# Mutating a minibinder against a Micrococcaceae PKD domain-containing protein

The starting design was an 83-residue minibinder that sat with its third strand along a strand of the target, a PKD domain-containing protein from Micrococcaceae. All structures and binding outcomes here were predicted computationally, and none was measured in an experiment.

Target sequence, possibly a single domain of the protein: MQRQFESLPVNAGSVVAQPSPHTLRGAETNFYADAAEQQFDVTMFGQKVHVVATPAQYTWTYGDGTVLGPQPSMGGPLPQERWGEKTRTSHAYATTGDFQIVLTTSFQGTYSVNSGPPLPIPGQGQFSAPPQTISVWRSITRNYADDCNQNPQGQGCPGVPSVP

Starting binder sequence: MDKYRIYIQAKGDYTLEEVMVGSISEAARKGLVPVKIYDENGNLLNLSEKEKKSLLFVASIAMREAGKEDPDAKSQVIEFEVE

Computed backbone of the complex, before any changes:
């Protein structure tokens, strides 16, 4: 039963990052998933089997060597005004570059044969979402008083070289 | 691409701080803050709406952390780079 469970086309869920696909070095990026219970009807050894797969644990590989989990939280969305806050599943990257985030979701399973009572499937099935890329930047910001519509040659206007 | 250069300026009598109540992406979509995004050579980039929205949001974070020195600023240049 466990080998058949591991072969089912279980959707691990989708990873959402806030912000995405760009973030800043040192800023908390909120990562969460939308994993959900899934049901399958299959034929095994000539019998009808109903399988229920329920997400139970999540492992986050953030791509910079940091791993969170296995642990029970898939996180949740933040309203945009709270982006940058630390959450249970958020991560702050210490270096710039492109990183691949991988979510692995562990599911608990039950099965029912020919409409019989549900029985537990021993163990958990692990399924990974496709890797997603996040680009991590550092920023340099300069402020200018010129209105580029009134003084297009002002420092900070498009096409005007910056002085270090 | 190793760098983005983002020019942000407030329309009319607004300061950047006044426009930035909420998100840059929302302000730009409403046409309150003209936003132009260039590569390191000065070429105007034609980015997807998703990528533009993401860069503009990240710019708003950089602005709040690094650019508070001049709350009366009319324009800001933000450079994103990889080390």

In the model, binder strand 3 made backbone hydrogen bonds with target R138, I140, R142 and Y144. Binder helix 3 lay across target P19 to L24 and reached target W83, while binder strands 1 and 2 met the target loop around P158. Below, residues belong to the binder unless assigned to the target, and each step is compared with the baseline, the best design up to that point.

## Helix 3 and the paired strand

The first step, L55Q, was computed to be unfavorable. L55 in helix 3 had rested against target H22, and with glutamine there the model could not place the binder with confidence. A polar amide may cover the histidine ring less well than leucine does. L55 stayed.

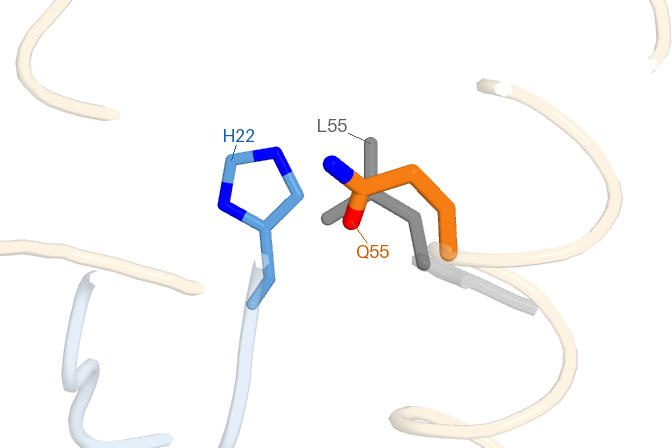
L55Q beside target H22, with the old side chain in gray, the new one in orange and target residues in blue. Only one of the repeated predictions is pictured each time, with dashes for its possible hydrogen bonds; only those that persist from model to model count as bonds in the text.

S75Y made little difference to the calculation. S75 in strand 3 had hydrogen-bonded to the backbone of target Y144 and D146. Tyrosine lay along target Y144 to D147 and bonded to the backbone of target D146 and D147, but its backbone pairing with target Y144 was lost, as was the bond from S54 to target H22. Gains and losses may have cancelled, and serine was retained.

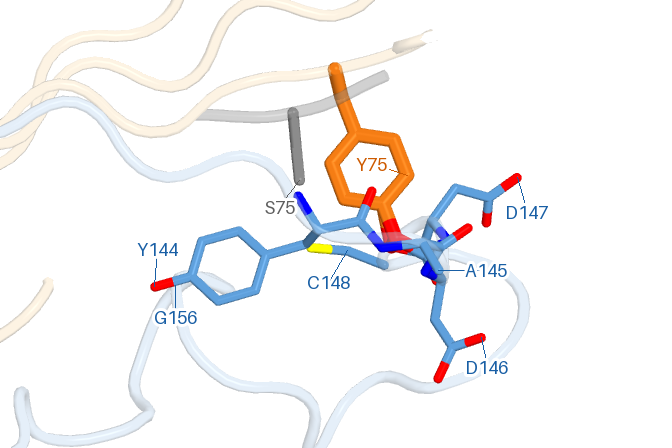
S75Y with target Y144 to C148 and G156.

The calculation strongly favored F80L. Phenylalanine in strand 3 had touched target L24, W137 and S139, whereas leucine kept to target W137 and S139. In helix 3, K53 now met target Q80 and W83, and S54 settled against target H22, although Y7 left target G156 and C157. The smaller side chain may have let the helix and strand seat better together. This variant became the baseline.

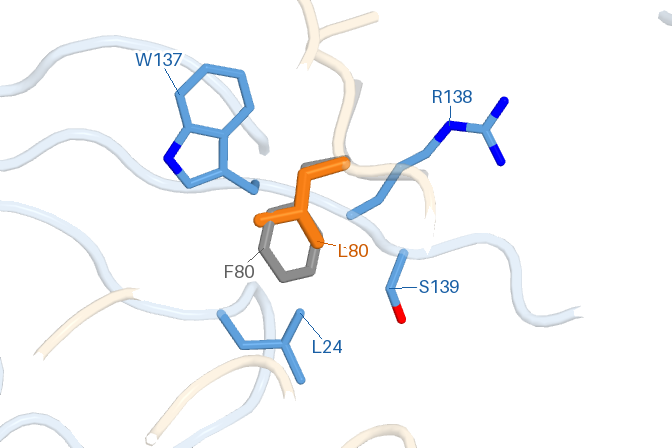
F80L with target L24, W137, R138 and S139.

At the same position, L80R was expected to hurt badly. Leucine's packing against target W137 and S139 gave way to a complex with no reliable arrangement. A long, charged side chain was probably a poor substitute for a compact nonpolar one at this site, and L80 was kept.

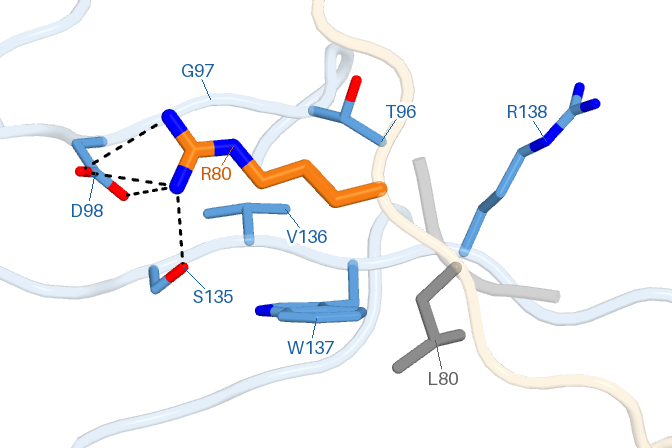
L80R with target T96 to D98 and S135 to R138.

## The binder's sheet and the target surface along it

Q9R was computed to be highly unfavorable. In the baseline, Q9 of strand 1 leaned on target D147; with arginine, the binder's placement became uncertain. A nearby aspartate might seem to invite a positive charge, but a salt bridge also needs room and suitable geometry, which may have been missing. The mutation was dropped.

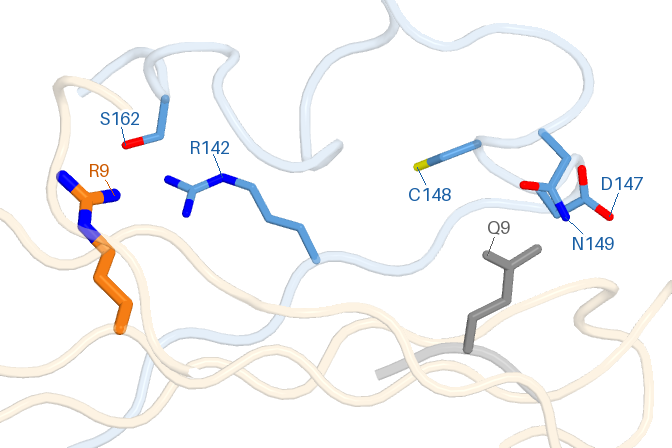
Q9R, with the variant laid onto the earlier design's pose, near target R142, D147, C148 and N149.

S75N came out about even with the baseline. Asparagine preserved serine's backbone pairing with target Y144, added packing against target Y144 and C148, and bonded to the backbone of target D146. Y7 also regained target G156 and C157, and Q9 met target C148. These additions brought no clear predicted benefit, so S75 remained.

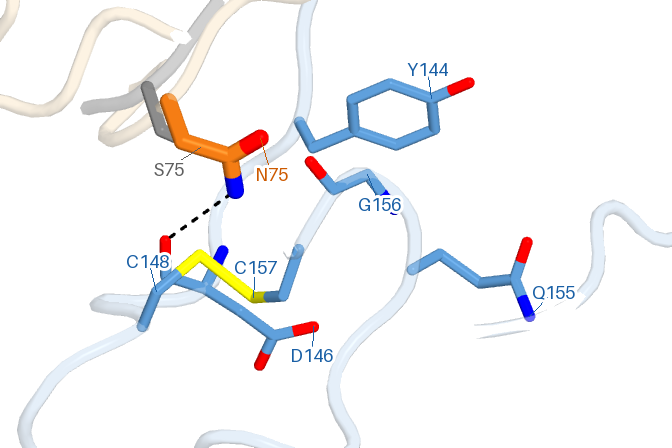
S75N with target Y144, D146, C148 and Q155 to C157.

L80K was strongly disfavored by the calculation. As with arginine, no dependable pose emerged once the leucine against target W137 and S139 was gone. Together these steps suggested that the site tolerated positive charge poorly, perhaps because a charged group would have to shed water there. The baseline kept leucine.

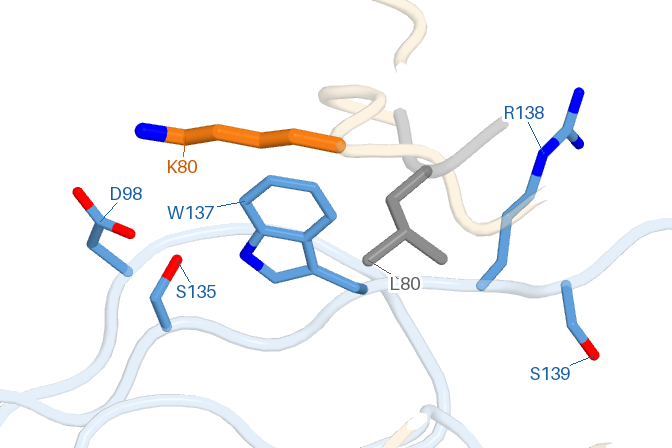
L80K with target D98, S135 and W137 to S139.

## Helix 3 and its neighbors

L55N was expected to hurt, and it was not carried forward. Asparagine only grazed target H22, where leucine had packed, and K53 lost its hydrogen bond to target Q80 and its contact with target W83. Y7 did pick up target G156. Both amides had now fared worse than leucine, pointing to a preference for nonpolar surface at position 55.

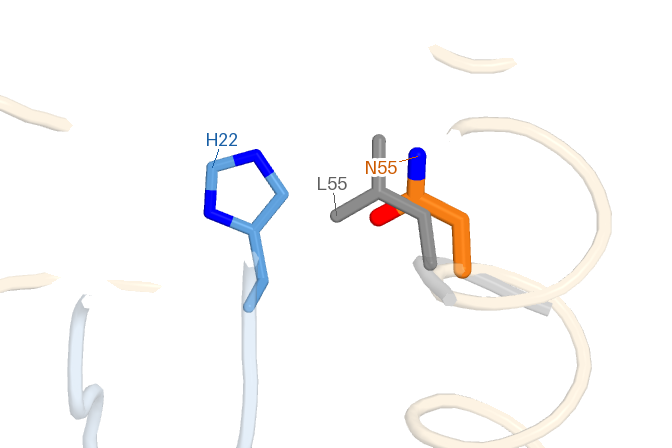
L55N beside target H22.

The calculation was indifferent to D70N. In the loop after helix 3, aspartate had scarcely reached target N143. Asparagine packed against it, and K74 gained contact with target A145, but neither this closer fit nor the loss of charge seemed to matter much. D70 was left in place.

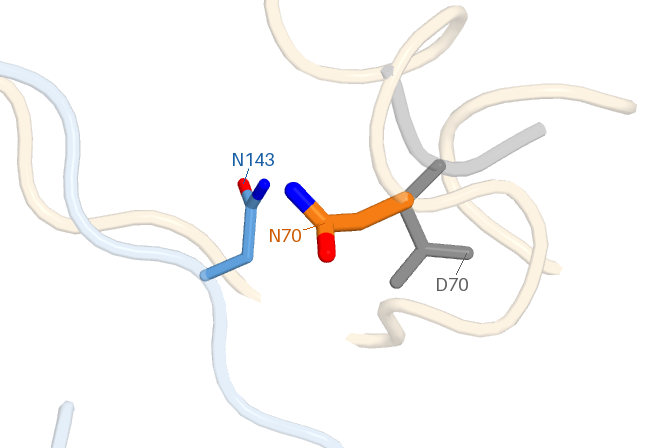
D70N beside target N143.

V58H was computed to be very unfavorable. Valine had fitted against target T23 and L24 from helix 3, and the histidine variant could not be positioned confidently. Its larger, more polar ring probably did not suit a space filled by a small hydrophobic group. V58 stayed.

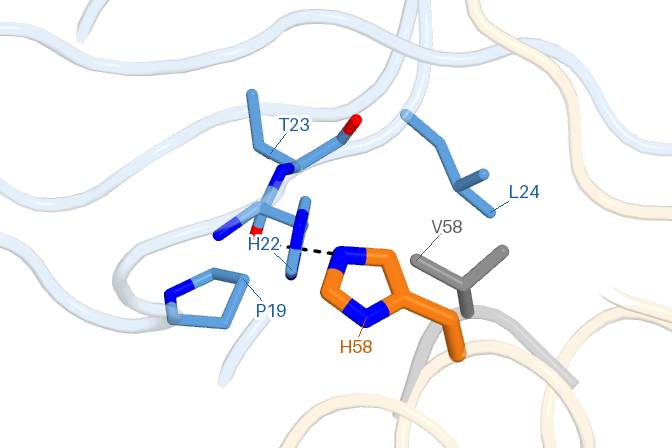
V58H with target P19 and H22 to L24.

S54E was expected to help a great deal, and it joined L80 in the baseline. Serine had touched target S20 and H22 and bonded to the backbone of the latter; glutamate lay against target P21 instead. F57 gained target Q80 and Y7 recovered target G156 and C157, while K50 left target S20 and K53 left target Q80. No salt bridge appeared for E54, so the benefit may have come from a reseating of the binder, though the contacts did not explain its size.

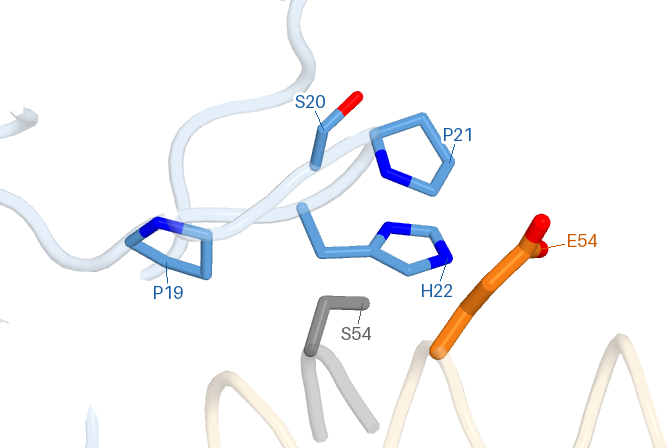
S54E with target P19 to H22.

L80F, which restored the starting residue with E54 now present, was heavily disfavored. The ring reached target L24 again while keeping target W137 and S139. Elsewhere, L55 came off target H22, Y7 moved from target C157 and P158 to target C148, and S23 met target Q80. Leucine had thus outperformed phenylalanine in both backgrounds, consistent with the bulkier ring shifting the rest of the interface. L80 was retained.

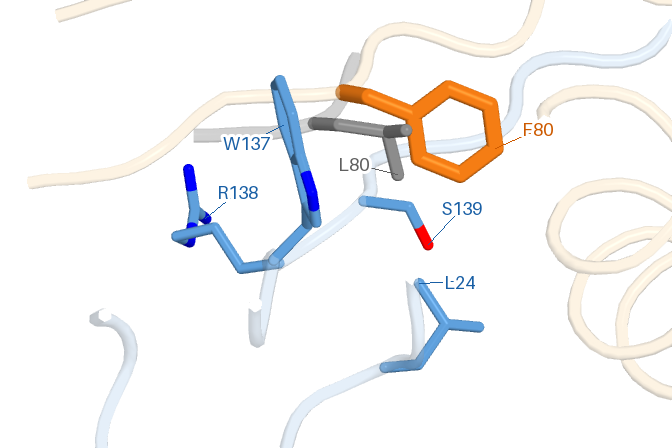
L80F with target L24 and W137 to S139.

## The chain ends and the rim of the interface

D2F was computed to be unfavorable. D2, near the N-terminus, had only brushed target W137. Phenylalanine found no lasting contact, although neighboring K3 came to rest on that tryptophan. The contacts offered no clear cause; an exposed hydrophobic ring or the loss of negative charge may have contributed. Aspartate stayed.

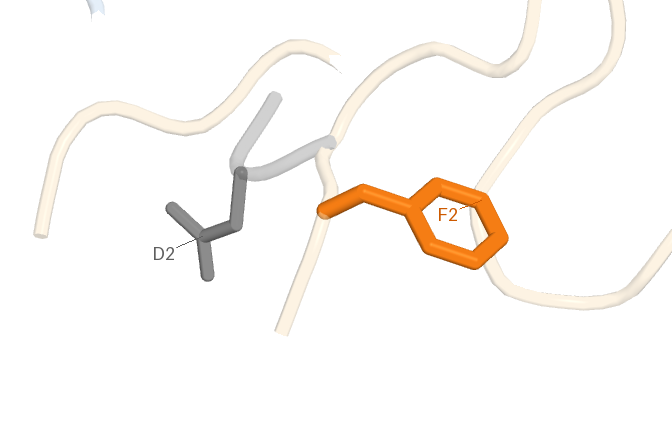
D2F, with the old binder laid onto the new pose and no target residue close enough to be drawn.

S25M was expected neither to help nor to hurt. Serine in helix 2 had been at the very edge of contact with target Q80, and methionine made no consistent contact despite its length. The position appeared peripheral, and the baseline was unchanged.

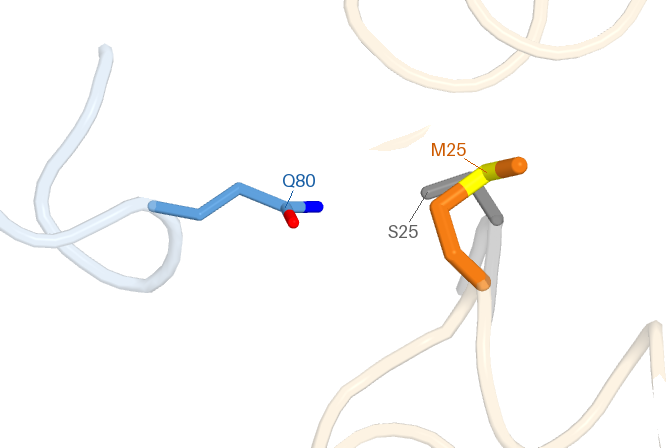
S25M near target Q80.

The calculation disfavored E83R. The C-terminal glutamate had formed salt bridges with target R25 and R138 and a backbone hydrogen bond to target T96. Arginine lost these and merely skimmed target T96 to D98, while Q9 left target D147 and L55 left target H22. Repulsion from the target's arginines was a likely cause, and E83 was kept.

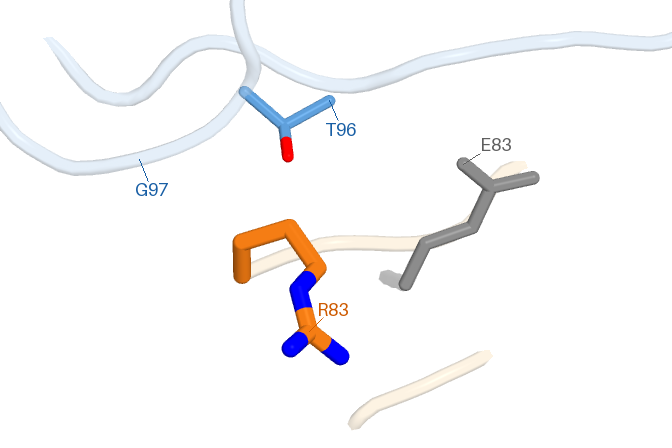
E83R, with the old binder laid onto the new pose, near target T96 and G97.

G67L was computed to be favorable and entered the baseline. Like glycine, leucine hardly touched target N143, but R64, earlier in helix 3, gained packing against target E81. Leucine favors helical structure more than glycine does, so a steadier helix was a plausible explanation where direct contact supplied none.

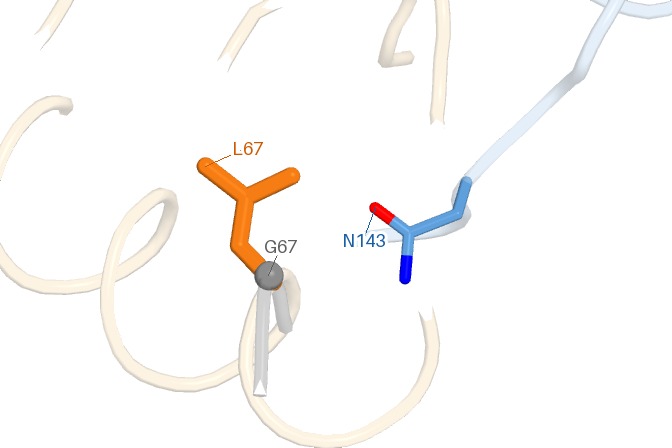
G67L near target N143.

E83D was computed to be roughly neutral. Aspartate kept glutamate's salt bridge with target R25 and its backbone bond to target T96. It also packed against that threonine and exchanged packing on target R138 for a salt bridge. Negative charge seemed to matter more than side-chain length, and E83 remained.

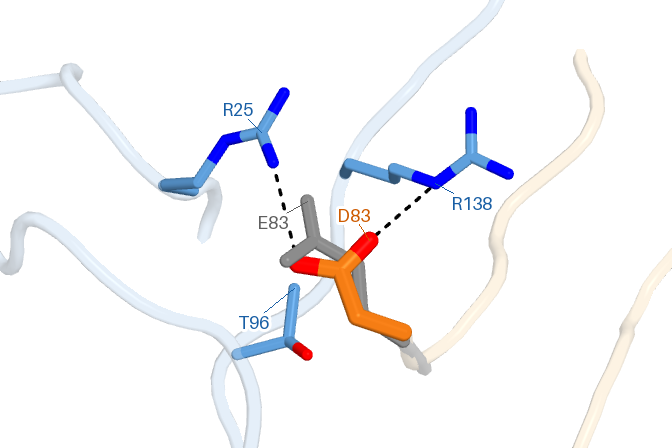
E83D with target R25, T96 and R138.

D2K was expected to hurt. Lysine lay against target W137, which aspartate had barely reached, but L55 lost target H22 and E83 lost its bonds to target R25 and T96. The local gain may have come at the expense of those contacts. Since phenylalanine had also fared worse, the aspartate itself might be useful, and it was kept.

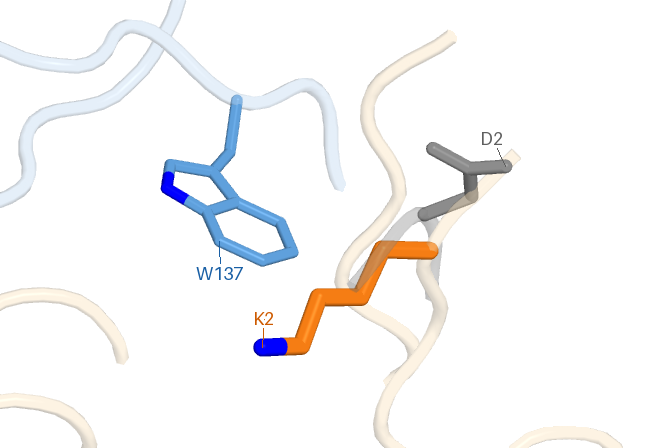
D2K beside target W137.

## The whole interface

The best design overall carried S54E, G67L and F80L. The calculation strongly favored it over the start, and its interface was predicted with confidence.

Final binder sequence: MDKYRIYIQAKGDYTLEEVMVGSISEAARKGLVPVKIYDENGNLLNLSEKEKKELLFVASIAMREALKEDPDAKSQVIELEVE

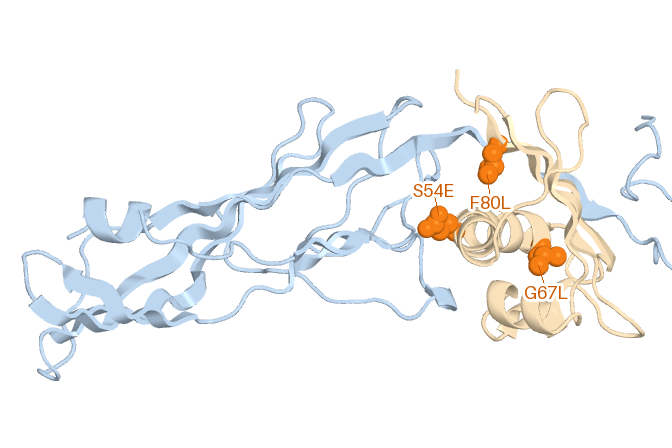
The whole final complex, with the target in pale blue, the binder in pale orange and the side chains that differ from the start as orange spheres.

For this target, the predictions favored a binder whose strand, from K74 to E81, paired with the backbone of target R138 to Y144, with a helix covering target P19 to L24 beside it. On the strand, they preferred a medium-sized aliphatic residue, leucine, at position 80 against target W137 and S139. On the helix, they favored glutamate at 54 by target P21, nonpolar leucine at 55 on target H22, compact valine at 58 against target T23 and L24, and helix-forming leucine over glycine at 67. At the chain ends, either acidic residue suited position 83 near target R25 and R138, and aspartate was preferred at 2.

The predictions argued against phenylalanine or positive charge at 80, polar amides at 55, histidine at 58, arginine at 9 or 83, and phenylalanine or lysine at 2. Positions 25, 70 and 75 tolerated the mutations tried without clear gain. Extra contacts alone were a poor guide to predicted binding, so a side chain was best judged by how the whole interface sat around it.